Side-chain substitutions in a minibinder against CutA

The target is the divalent-cation tolerance protein CutA from a Flavobacteriales bacterium.

Target sequence: MIHITFQTRTEEAAEKLAGHLMEKHLLLFPTIDTDHEELTWAGGAIERNRQLLLQGMSKALLYRELESEAYALLGEDLVRMHAVPVVSMDPHAQQVLLEQTAKV

Starting binder sequence: NNRPSVIVDLLFHFKSLGKDVSAVLKVDITSSDIVRKQAKEFLKKYGKDPKLAKIFKRIIDKIADAIDNGKSPEFVLALFNDLISFLASQ

The predicted pose of the binder on its target:
């Protein structure tokens, strides 16, 4: 099981991706964080860039499909994405995840 | 290539033909060949339900492909945890 993060350039892109992934049963418990700032080093100074985080839960077995669908839908509006393994989850949420995400 | 091995014992609990089964799969999660070989032996011993055996083999093939595509041992373990959870839900 994975916790997955998509960084998007706009809230519209994050909402579009969330709707698409939920419709295809690829992502559960989606949240959008609008208060995220990425710091970059540009010309010897910190540059602050607002980005949107779409986050949610899925199966690790779906990561390749999640990546393919996200880039196909958003192209350059997807800044990057990553997932972390979830080492433990409460049994009810785990059962919901297994039952309500796409079959492999 | 001088790749370190990562040997794990994966504990599976599942129902097979109405009976509870507890079984261990021992694999090197850095070797797709060992994963396939040990999964084949596991299916010989525990693969009595043909529907479960087919899904198990398909997921093992995805895990082995992930190893071949250079996915980290942590990602490969996450894939195995999904397989463990799938079998436990059956």
């Amino acid at each position: 099981m994975i916790h997955i993060t998509f960084q998007t350039r706009t809230e519209e892109a994050a909402e579009k991706l969330a709707g698409h992934l939920m419709e295809k049963h690829l992502l559960l418990f989606p949240t959008i964080d609008t208060d995220h700032e990425e710091l970059t080093w540009a010309g010897g100074a910190i540059e602050r860039n607002r980005q949107l985080l779409l986050q949610g839960m899925s199966k690790a077995l779906l990561y390749r499909e999640l990546e393919s669908e996200a880039y196909a839908l958003l192209g350059e509006d997807l800044v990057r994405m990553h997932a972390v393994p979830v080492v433990s989850m409460d049994p009810h949420a785990q059962q919901v995840l297994l039952e309500q995400t796409a079959k492999v | 290539n001088n790749r370190p091995s990562v040997i794990v014992d994966l504990l599976f609990h599942f129902k097979s033909l109405g009976k509870d089964v507890s079984a261990v799969l021992k694999v090197d999660i850095t070797s797709s060949d060992i994963v396939r070989k040990q999964a084949k032996e596991f299916l010989k011993k525990y693969g009595k339900d043909p529907k479960l055996a087919k899904i198990f083999k398909r997921i093992i093939d995805k895990i082995a492909d992930a190893i071949d595509n250079g996915k980290s041992p942590e990602f490969v373990l996450a894939l195995f945890n999904d397989l463990i959870s799938f079998l436990a839900s059956q």

All structures and binding outcomes described here are computed predictions, not measurements.

Step 1. Leu79Met alters helix 3 of the starting binder, which has no reliable placement on the target and thus no contacts to assign. The substitution is expected to help, and this variant becomes the parent sequence, the best so far and the basis for further changes. Met79 rests against target Ala60 and Leu61. Its flexible, unbranched chain may fit this nonpolar patch more easily than leucine does.

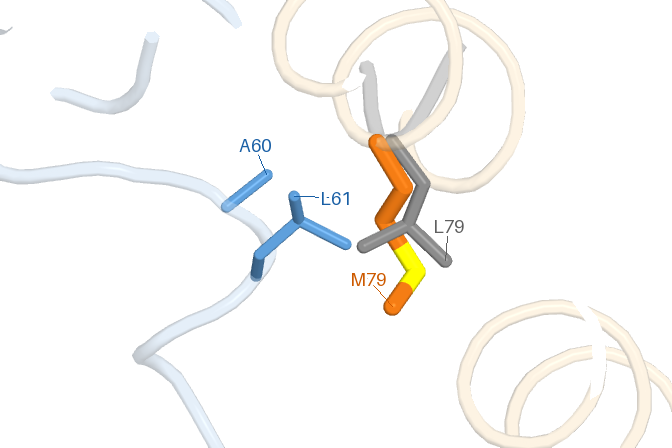
Leu79Met beside target Ala60 and Leu61, with the old side chain in gray, the new one in orange and target residues in blue. The close-ups each come from a single predicted structure, whose polar contacts are dashed; only those that persist from model to model count as bonds in the text.

Step 2. Phe75Asn replaces a helix 3 ring that lies against target Ile2, Ala60 and Tyr63. Predicted binding is much weaker, and Phe75 stays. The variant finds no dependable position on the target, probably because a small polar amide cannot cover the hydrophobic surface under the ring.

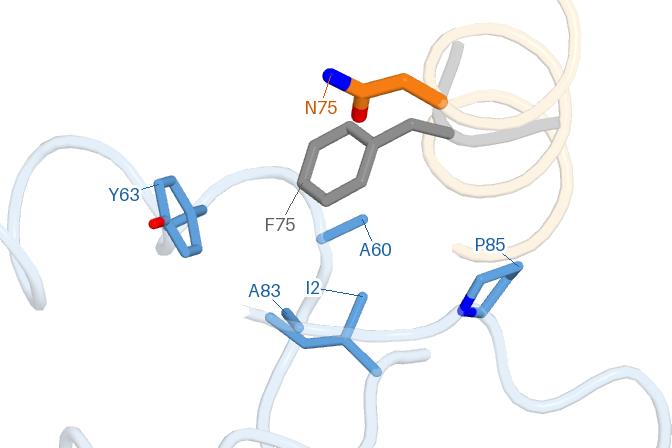
Phe75Asn with target Ile2, Ala60, Tyr63, Ala83 and Pro85.

Step 3. Lys71Glu, Asp82Glu and Ile84Lys come together. Loop residue Lys71 leans on target Tyr63. In helix 3, Asp82 hydrogen-bonds to the backbone of target Met1, Ala60 and Leu61 and contacts Lys59 and Leu61, while Ile84 has no lasting target partner. Predicted binding is essentially unchanged, so the parent sequence is kept. Glu71 only grazes Tyr63, Lys84 remains unengaged, and binder Lys62 loses its salt bridge to target Glu65. Glu82 preserves the backbone hydrogen bonds, which may explain why the set is tolerated.

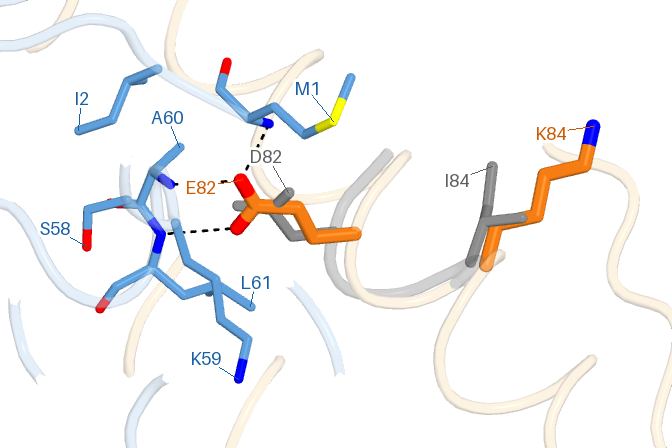
Asp82Glu and Ile84Lys with target Met1, Ile2 and Ser58 through Leu61.

Step 4. Asp82Ser removes the carboxylate that bonds to the backbone of target Met1, Ala60 and Leu61. The variant is predicted to bind far worse and is set aside. No well-defined complex forms in the prediction. Serine is shorter and uncharged, and its hydroxyl probably cannot bridge the backbone groups that either acidic side chain reaches.

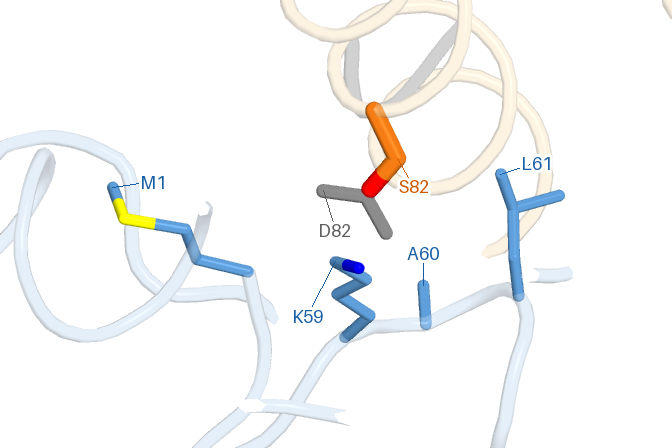
Asp82Ser, overlaid on the parent's pose, with target Met1, Lys59, Ala60 and Leu61.

Step 5. Phe75Ala trims the side chain covering target Ile2, Ala60 and Tyr63 to a methyl group. This is expected to hurt greatly, and phenylalanine is retained. As with asparagine, the binder's placement becomes uncertain. Since alanine is nonpolar, the two results suggest that this site needs hydrophobic bulk, and that avoiding polarity is not enough.

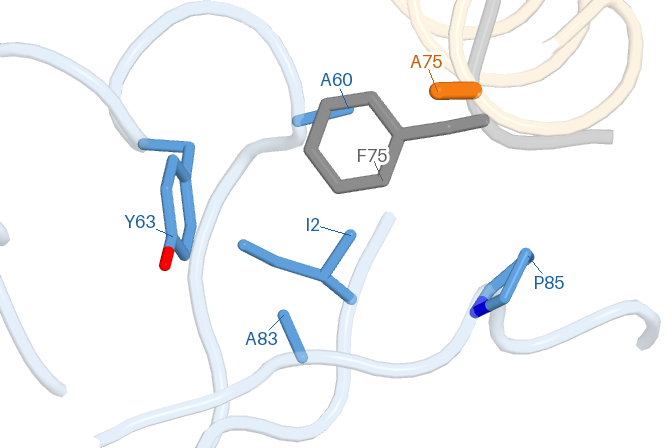
Phe75Ala with target Ile2, Ala60, Tyr63, Ala83 and Pro85.

Step 6. Phe86Ile changes a residue late in helix 3 that only brushes target Leu98. It is predicted to boost binding greatly and enters the parent sequence. Ile86 lightly touches target Lys59, Leu61 and Leu98, and neighboring binder Ser85 now settles against Leu98. These contacts are modest for so large an effect, but the more compact side chain may let the helix seat better.

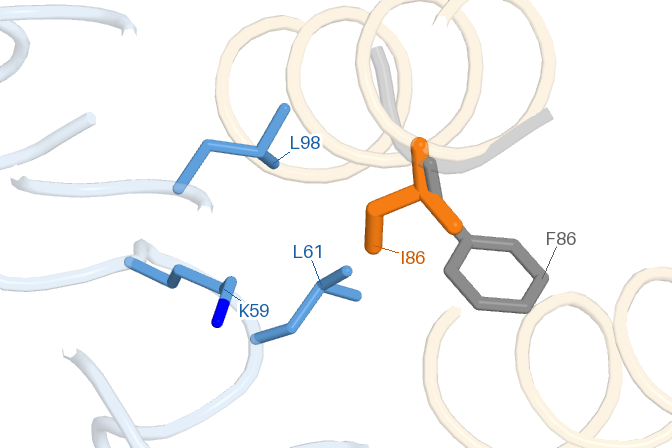
Phe86Ile with target Lys59, Leu61 and Leu98.

Step 7. Ser85Asp puts a charge on a helix 3 residue that hydrogen-bonds to target Gln94 and contacts Leu98. The variant is expected to bind about as well as the parent sequence, which keeps serine. Asp85 makes both of the same interactions, suggesting that either small polar side chain can serve here.

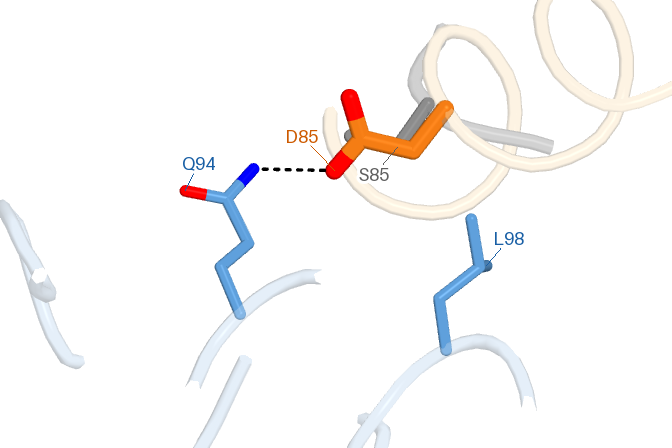
Ser85Asp with target Gln94 and Leu98.

Step 8. Lys62Asn, Ser85Ile and Ile86Met are combined. Lys62, in helix 2, pairs with target Glu65 and lies against Val104; Ser85 engages target Gln94 and Leu98; Ile86 skims target Lys59, Leu61 and Leu98. Predicted binding is weaker, and none of the three is kept. Asn62 lacks the salt bridge and scarcely reaches Val104, Ile85 touches both partners without the hydrogen bond, and Met86 packs against Lys59 and Leu98. The lost polar interactions may account for the decline, but no single substitution can be blamed.

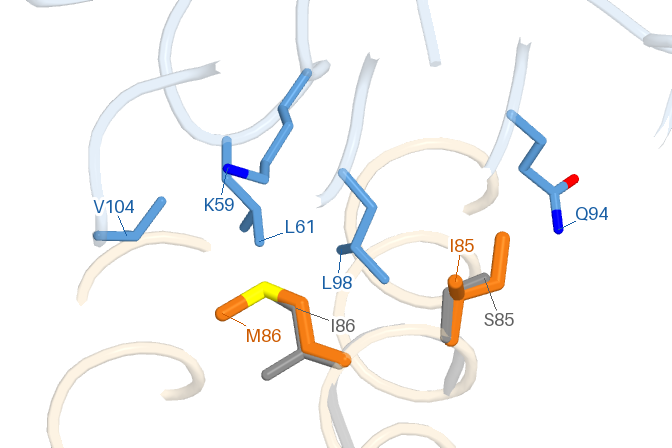
Ile86Met and Ser85Ile with target Lys59, Leu61, Gln94, Leu98 and Val104.

Step 9. Ile59Val shortens a helix 2 side chain in contact with target Leu61 and Val104. It is expected neither to help nor to hurt, and the parent sequence stands. Val59 still meets Leu61 but no longer reaches Val104, so the latter contact seems dispensable at this position.

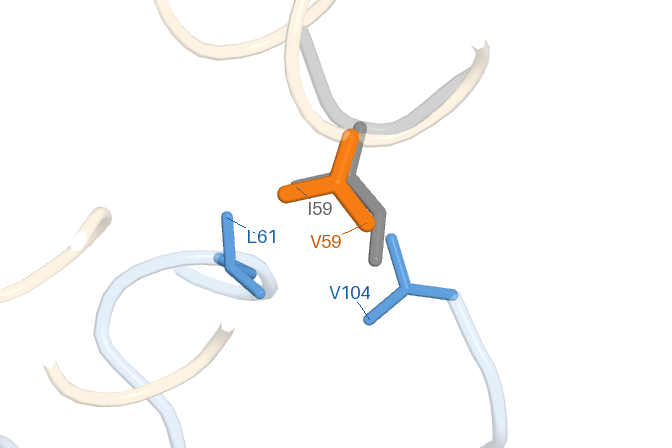
Ile59Val with target Leu61 and Val104.

Step 10. Ile86Lys introduces a long, charged side chain where isoleucine makes light contact with target Lys59, Leu61 and Leu98. The result is expected to be a much weaker binder, so Ile86 remains. The variant cannot be placed with confidence. A positive charge is plausibly unwelcome between the target's leucines and so near its Lys59.

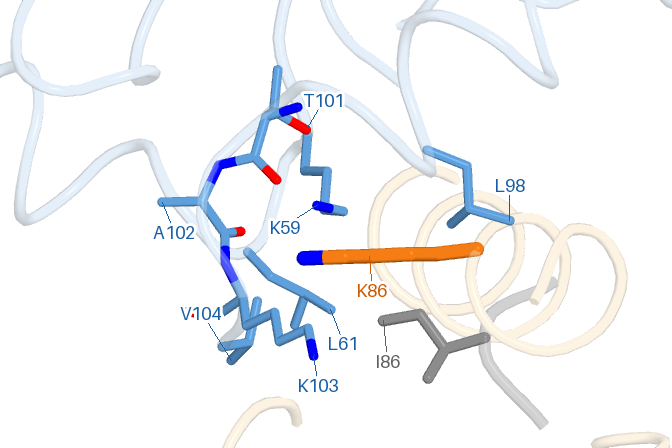
Ile86Lys, overlaid on the parent's pose, with target Lys59, Leu61, Leu98 and Thr101 through Val104.

Step 11. Arg58Leu replaces a helix 2 residue that just reaches target Val104. The substitution is predicted to diminish binding sharply and is dropped. No clear binding arrangement remains, which the faint original contact does not explain. One possibility is that this peripheral position is poorly suited to a large, wholly nonpolar side chain.

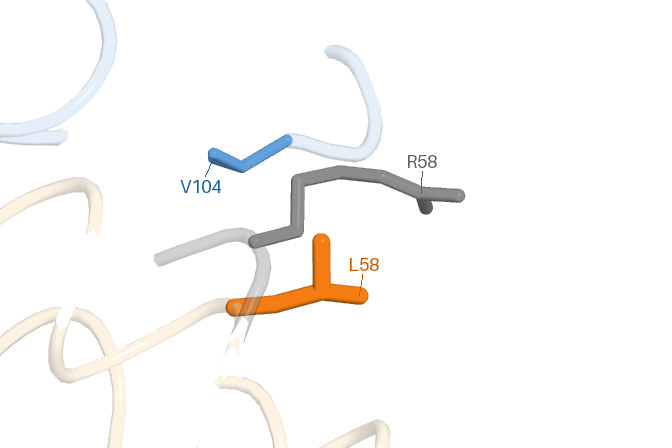
Arg58Leu, overlaid on the parent's pose, with target Val104.

Step 12. Ile86Ala cuts back the side chain that grazes target Lys59, Leu61 and Leu98. Predicted binding is far weaker, and isoleucine again stays. Ala86 makes no persistent contact with the target. Taken with phenylalanine and lysine, this points to a preference for a medium-sized aliphatic group, even though its contacts look light.

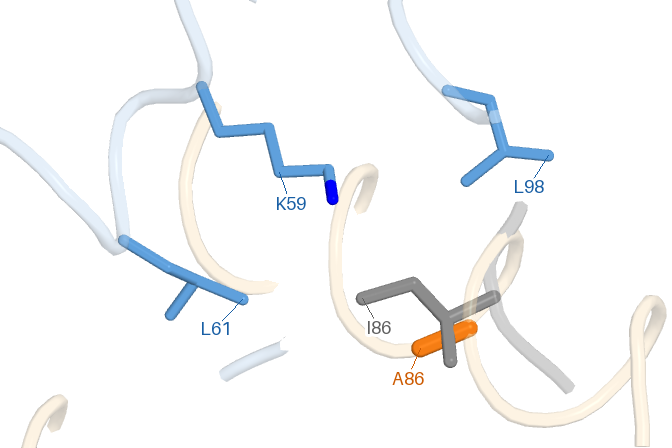
Ile86Ala with target Lys59, Leu61 and Leu98.

Step 13. Arg58Phe, Ile63Phe and Phe75Tyr are made at once. In helix 2, Arg58 and Ile63 make glancing contact with target Val104 and Leu61, respectively, while Phe75 sits on target Ala60 and Tyr63. The combination is predicted to bind much worse and is not carried forward. Its position on the target is unresolved. The new rings could crowd the interface, or the tyrosine hydroxyl could be buried without a partner, but these effects cannot be separated.

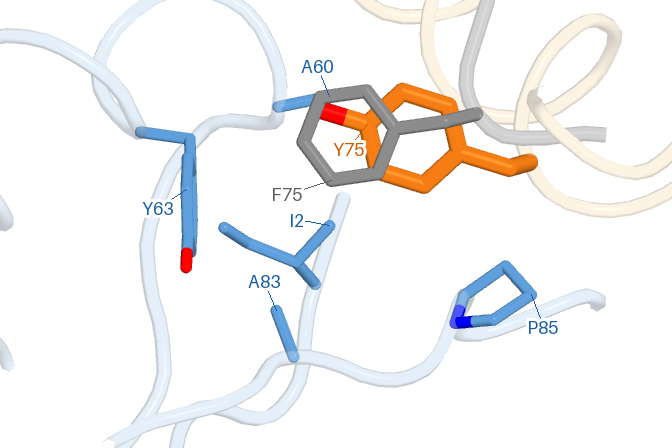
Phe75Tyr with target Ile2, Ala60, Tyr63, Ala83 and Pro85.

Step 14. Ile59Ala removes most of the helix 2 side chain that rests on target Leu61 and Val104. Predicted binding is stronger, and Ala59 joins the parent sequence. It still contacts Leu61, and binder Asp65 gains a salt bridge with target Arg64. Removing more bulk than valine did may allow helix 2 to shift into a more favorable position.

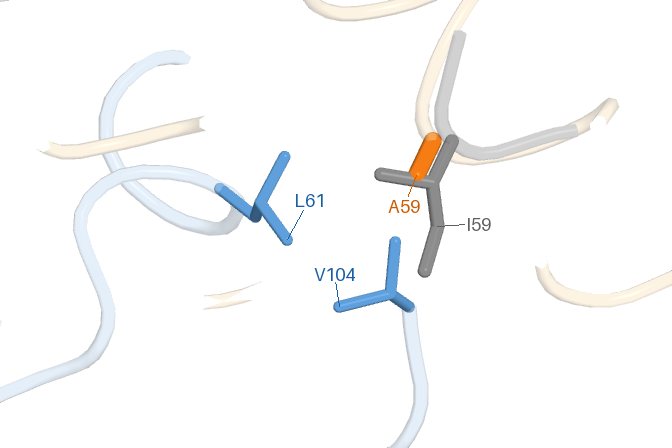
Ile59Ala with target Leu61 and Val104.

Step 15. Arg58Thr puts a short polar residue where arginine brushes target Val104. Predicted binding holds level, and arginine is retained. Thr58 packs against Val104, binder Lys62 gains a hydrogen bond to the backbone of target Leu61, and binder Ser85 loses its bond to target Gln94. These changes may offset one another. A positive charge appears unnecessary at position 58, and the contrast with leucine, tested in an earlier parent sequence, hints that some polarity is useful.

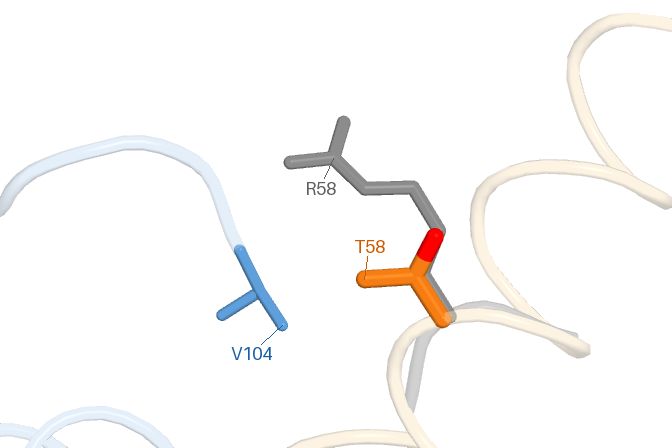
Arg58Thr with target Val104.

Step 16. Met79Arg changes the helix 3 residue lying on target Ala60 and Leu61. This is expected to hurt severely, and Met79 is kept. The binder no longer adopts a reliable pose. Arginine is flexible like methionine, but burying its charged end against a nonpolar patch probably costs too much in lost hydration.

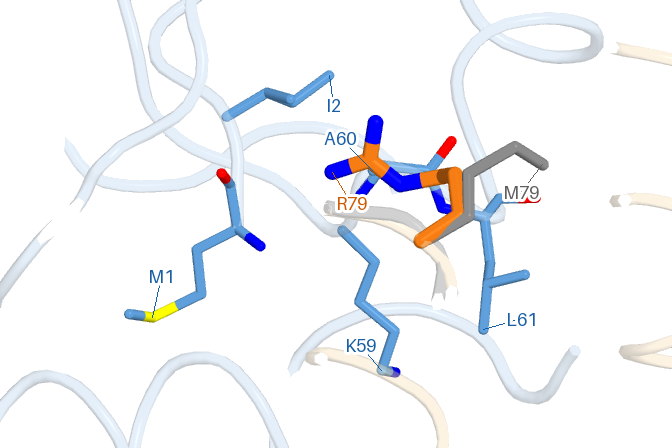
Met79Arg, overlaid on the parent's pose, with target Met1, Ile2, Lys59, Ala60 and Leu61.

Step 17. Ile63Tyr places an aromatic ring at a helix 2 position that now packs against target Leu61. The variant is expected to be a far weaker binder, leaving the parent sequence unchanged. The new tyrosine still contacts Leu61, and binder Lys62 gains a hydrogen bond to that residue's backbone. However, binder Ala59 loses touch with Leu61, and Ser85 loses its bond to target Gln94. The larger ring seems to keep its own contact at the expense of the surrounding fit.

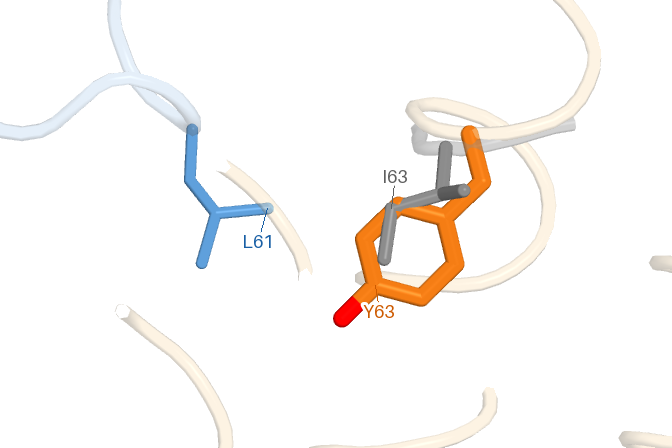
Ile63Tyr with target Leu61.

Step 18. Leu52Ile, Lys62Ile and Asp65Tyr all fall in helix 2. Leu52 has no consistent target contact, Lys62 touches target Leu61 and Val104 and pairs with Glu65, and Asp65 forms a salt bridge with target Arg64. Together they are predicted to boost binding, and all three pass into the parent sequence. Ile52 remains unengaged, Ile62 lies against Leu61, and Tyr65 both packs against Arg64 and hydrogen-bonds to it. The new interactions apparently outweigh the lost salt bridges, although each substitution's share is unknown.

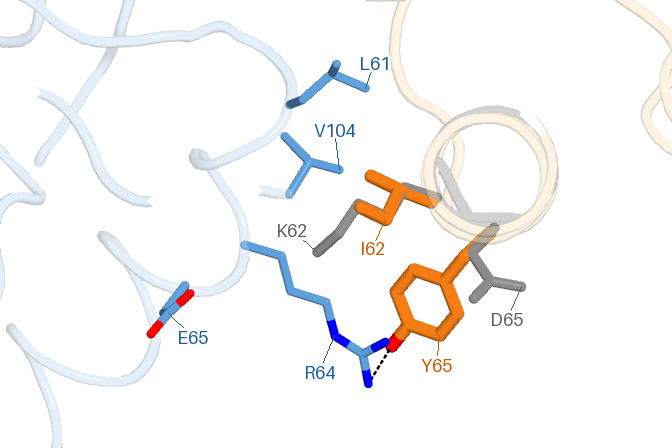
Lys62Ile and Asp65Tyr with target Leu61, Arg64, Glu65 and Val104.

Step 19. Ala78Tyr enlarges a helix 3 residue that sits against target Pro85. The variant is predicted to bind far worse, so alanine stays. Tyr78 still meets Pro85, but binder Asp82 loses its hydrogen bond to the backbone of target Leu61, and Ser85 loses its bond to target Gln94. The ring probably acts as a wedge, displacing the helix from its polar partners.

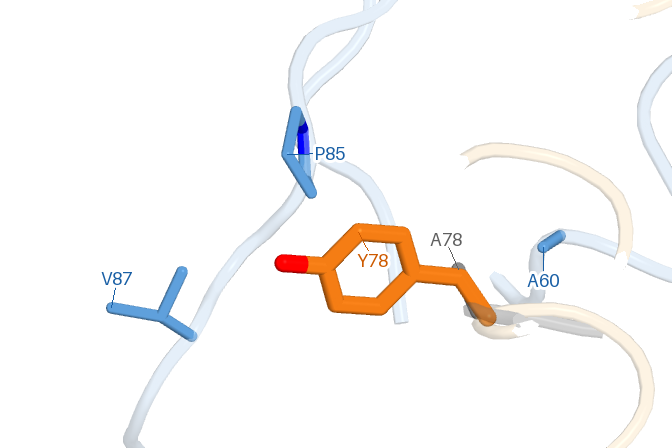
Ala78Tyr with target Ala60, Pro85 and Val87.

The best design overall comes from step 18 and carries Leu52Ile, Ile59Ala, Lys62Ile, Asp65Tyr, Leu79Met and Phe86Ile. It is predicted to bind far better than the starting sequence, and its interface is modelled with confidence.

Final binder sequence: NNRPSVIVDLLFHFKSLGKDVSAVLKVDITSSDIVRKQAKEFLKKYGKDPKIAKIFKRAIDIIAYAIDNGKSPEFVLAMFNDLISILASQ

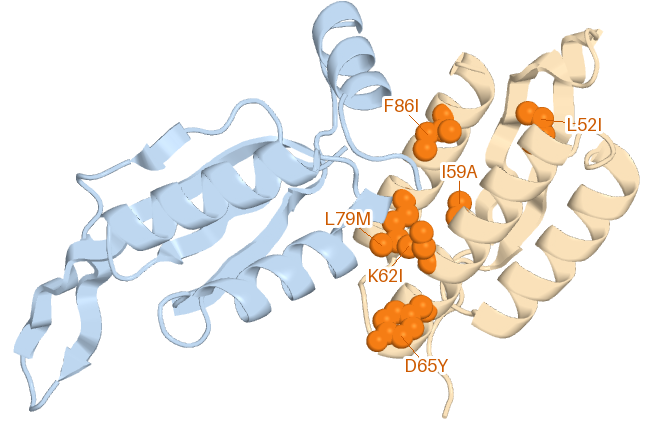
The whole final complex, with the target in pale blue, the binder in pale orange and side chains that differ from the start as orange spheres.

The predictions favor a binder that surrounds target Ala60 and Leu61 with well-sized nonpolar groups and hydrogen-bonds to the adjacent backbone. On helix 3, this means phenylalanine at position 75 against target Ile2 and Tyr63, methionine at 79 against Ala60 and Leu61, and a medium aliphatic residue such as isoleucine at 86 near target Lys59. Position 82 calls for a carboxylate to engage the backbone of target Met1, Ala60 and Leu61. Position 78 is best kept small against target Pro85, and serine or aspartate at 85 can bond to target Gln94.

On helix 2, the predictions favor alanine at 59 and isoleucine at 63, both against target Leu61. Isoleucine at 62 on the same leucine and tyrosine at 65 on target Arg64 are supported only as a set with Ile52. Position 58, beside target Val104, accepts arginine or threonine. The changes to avoid are positive charge at 79 or 86, small replacements at 75, 82 or 86, aromatic bulk at 63, 78 or 86, and leucine at 58.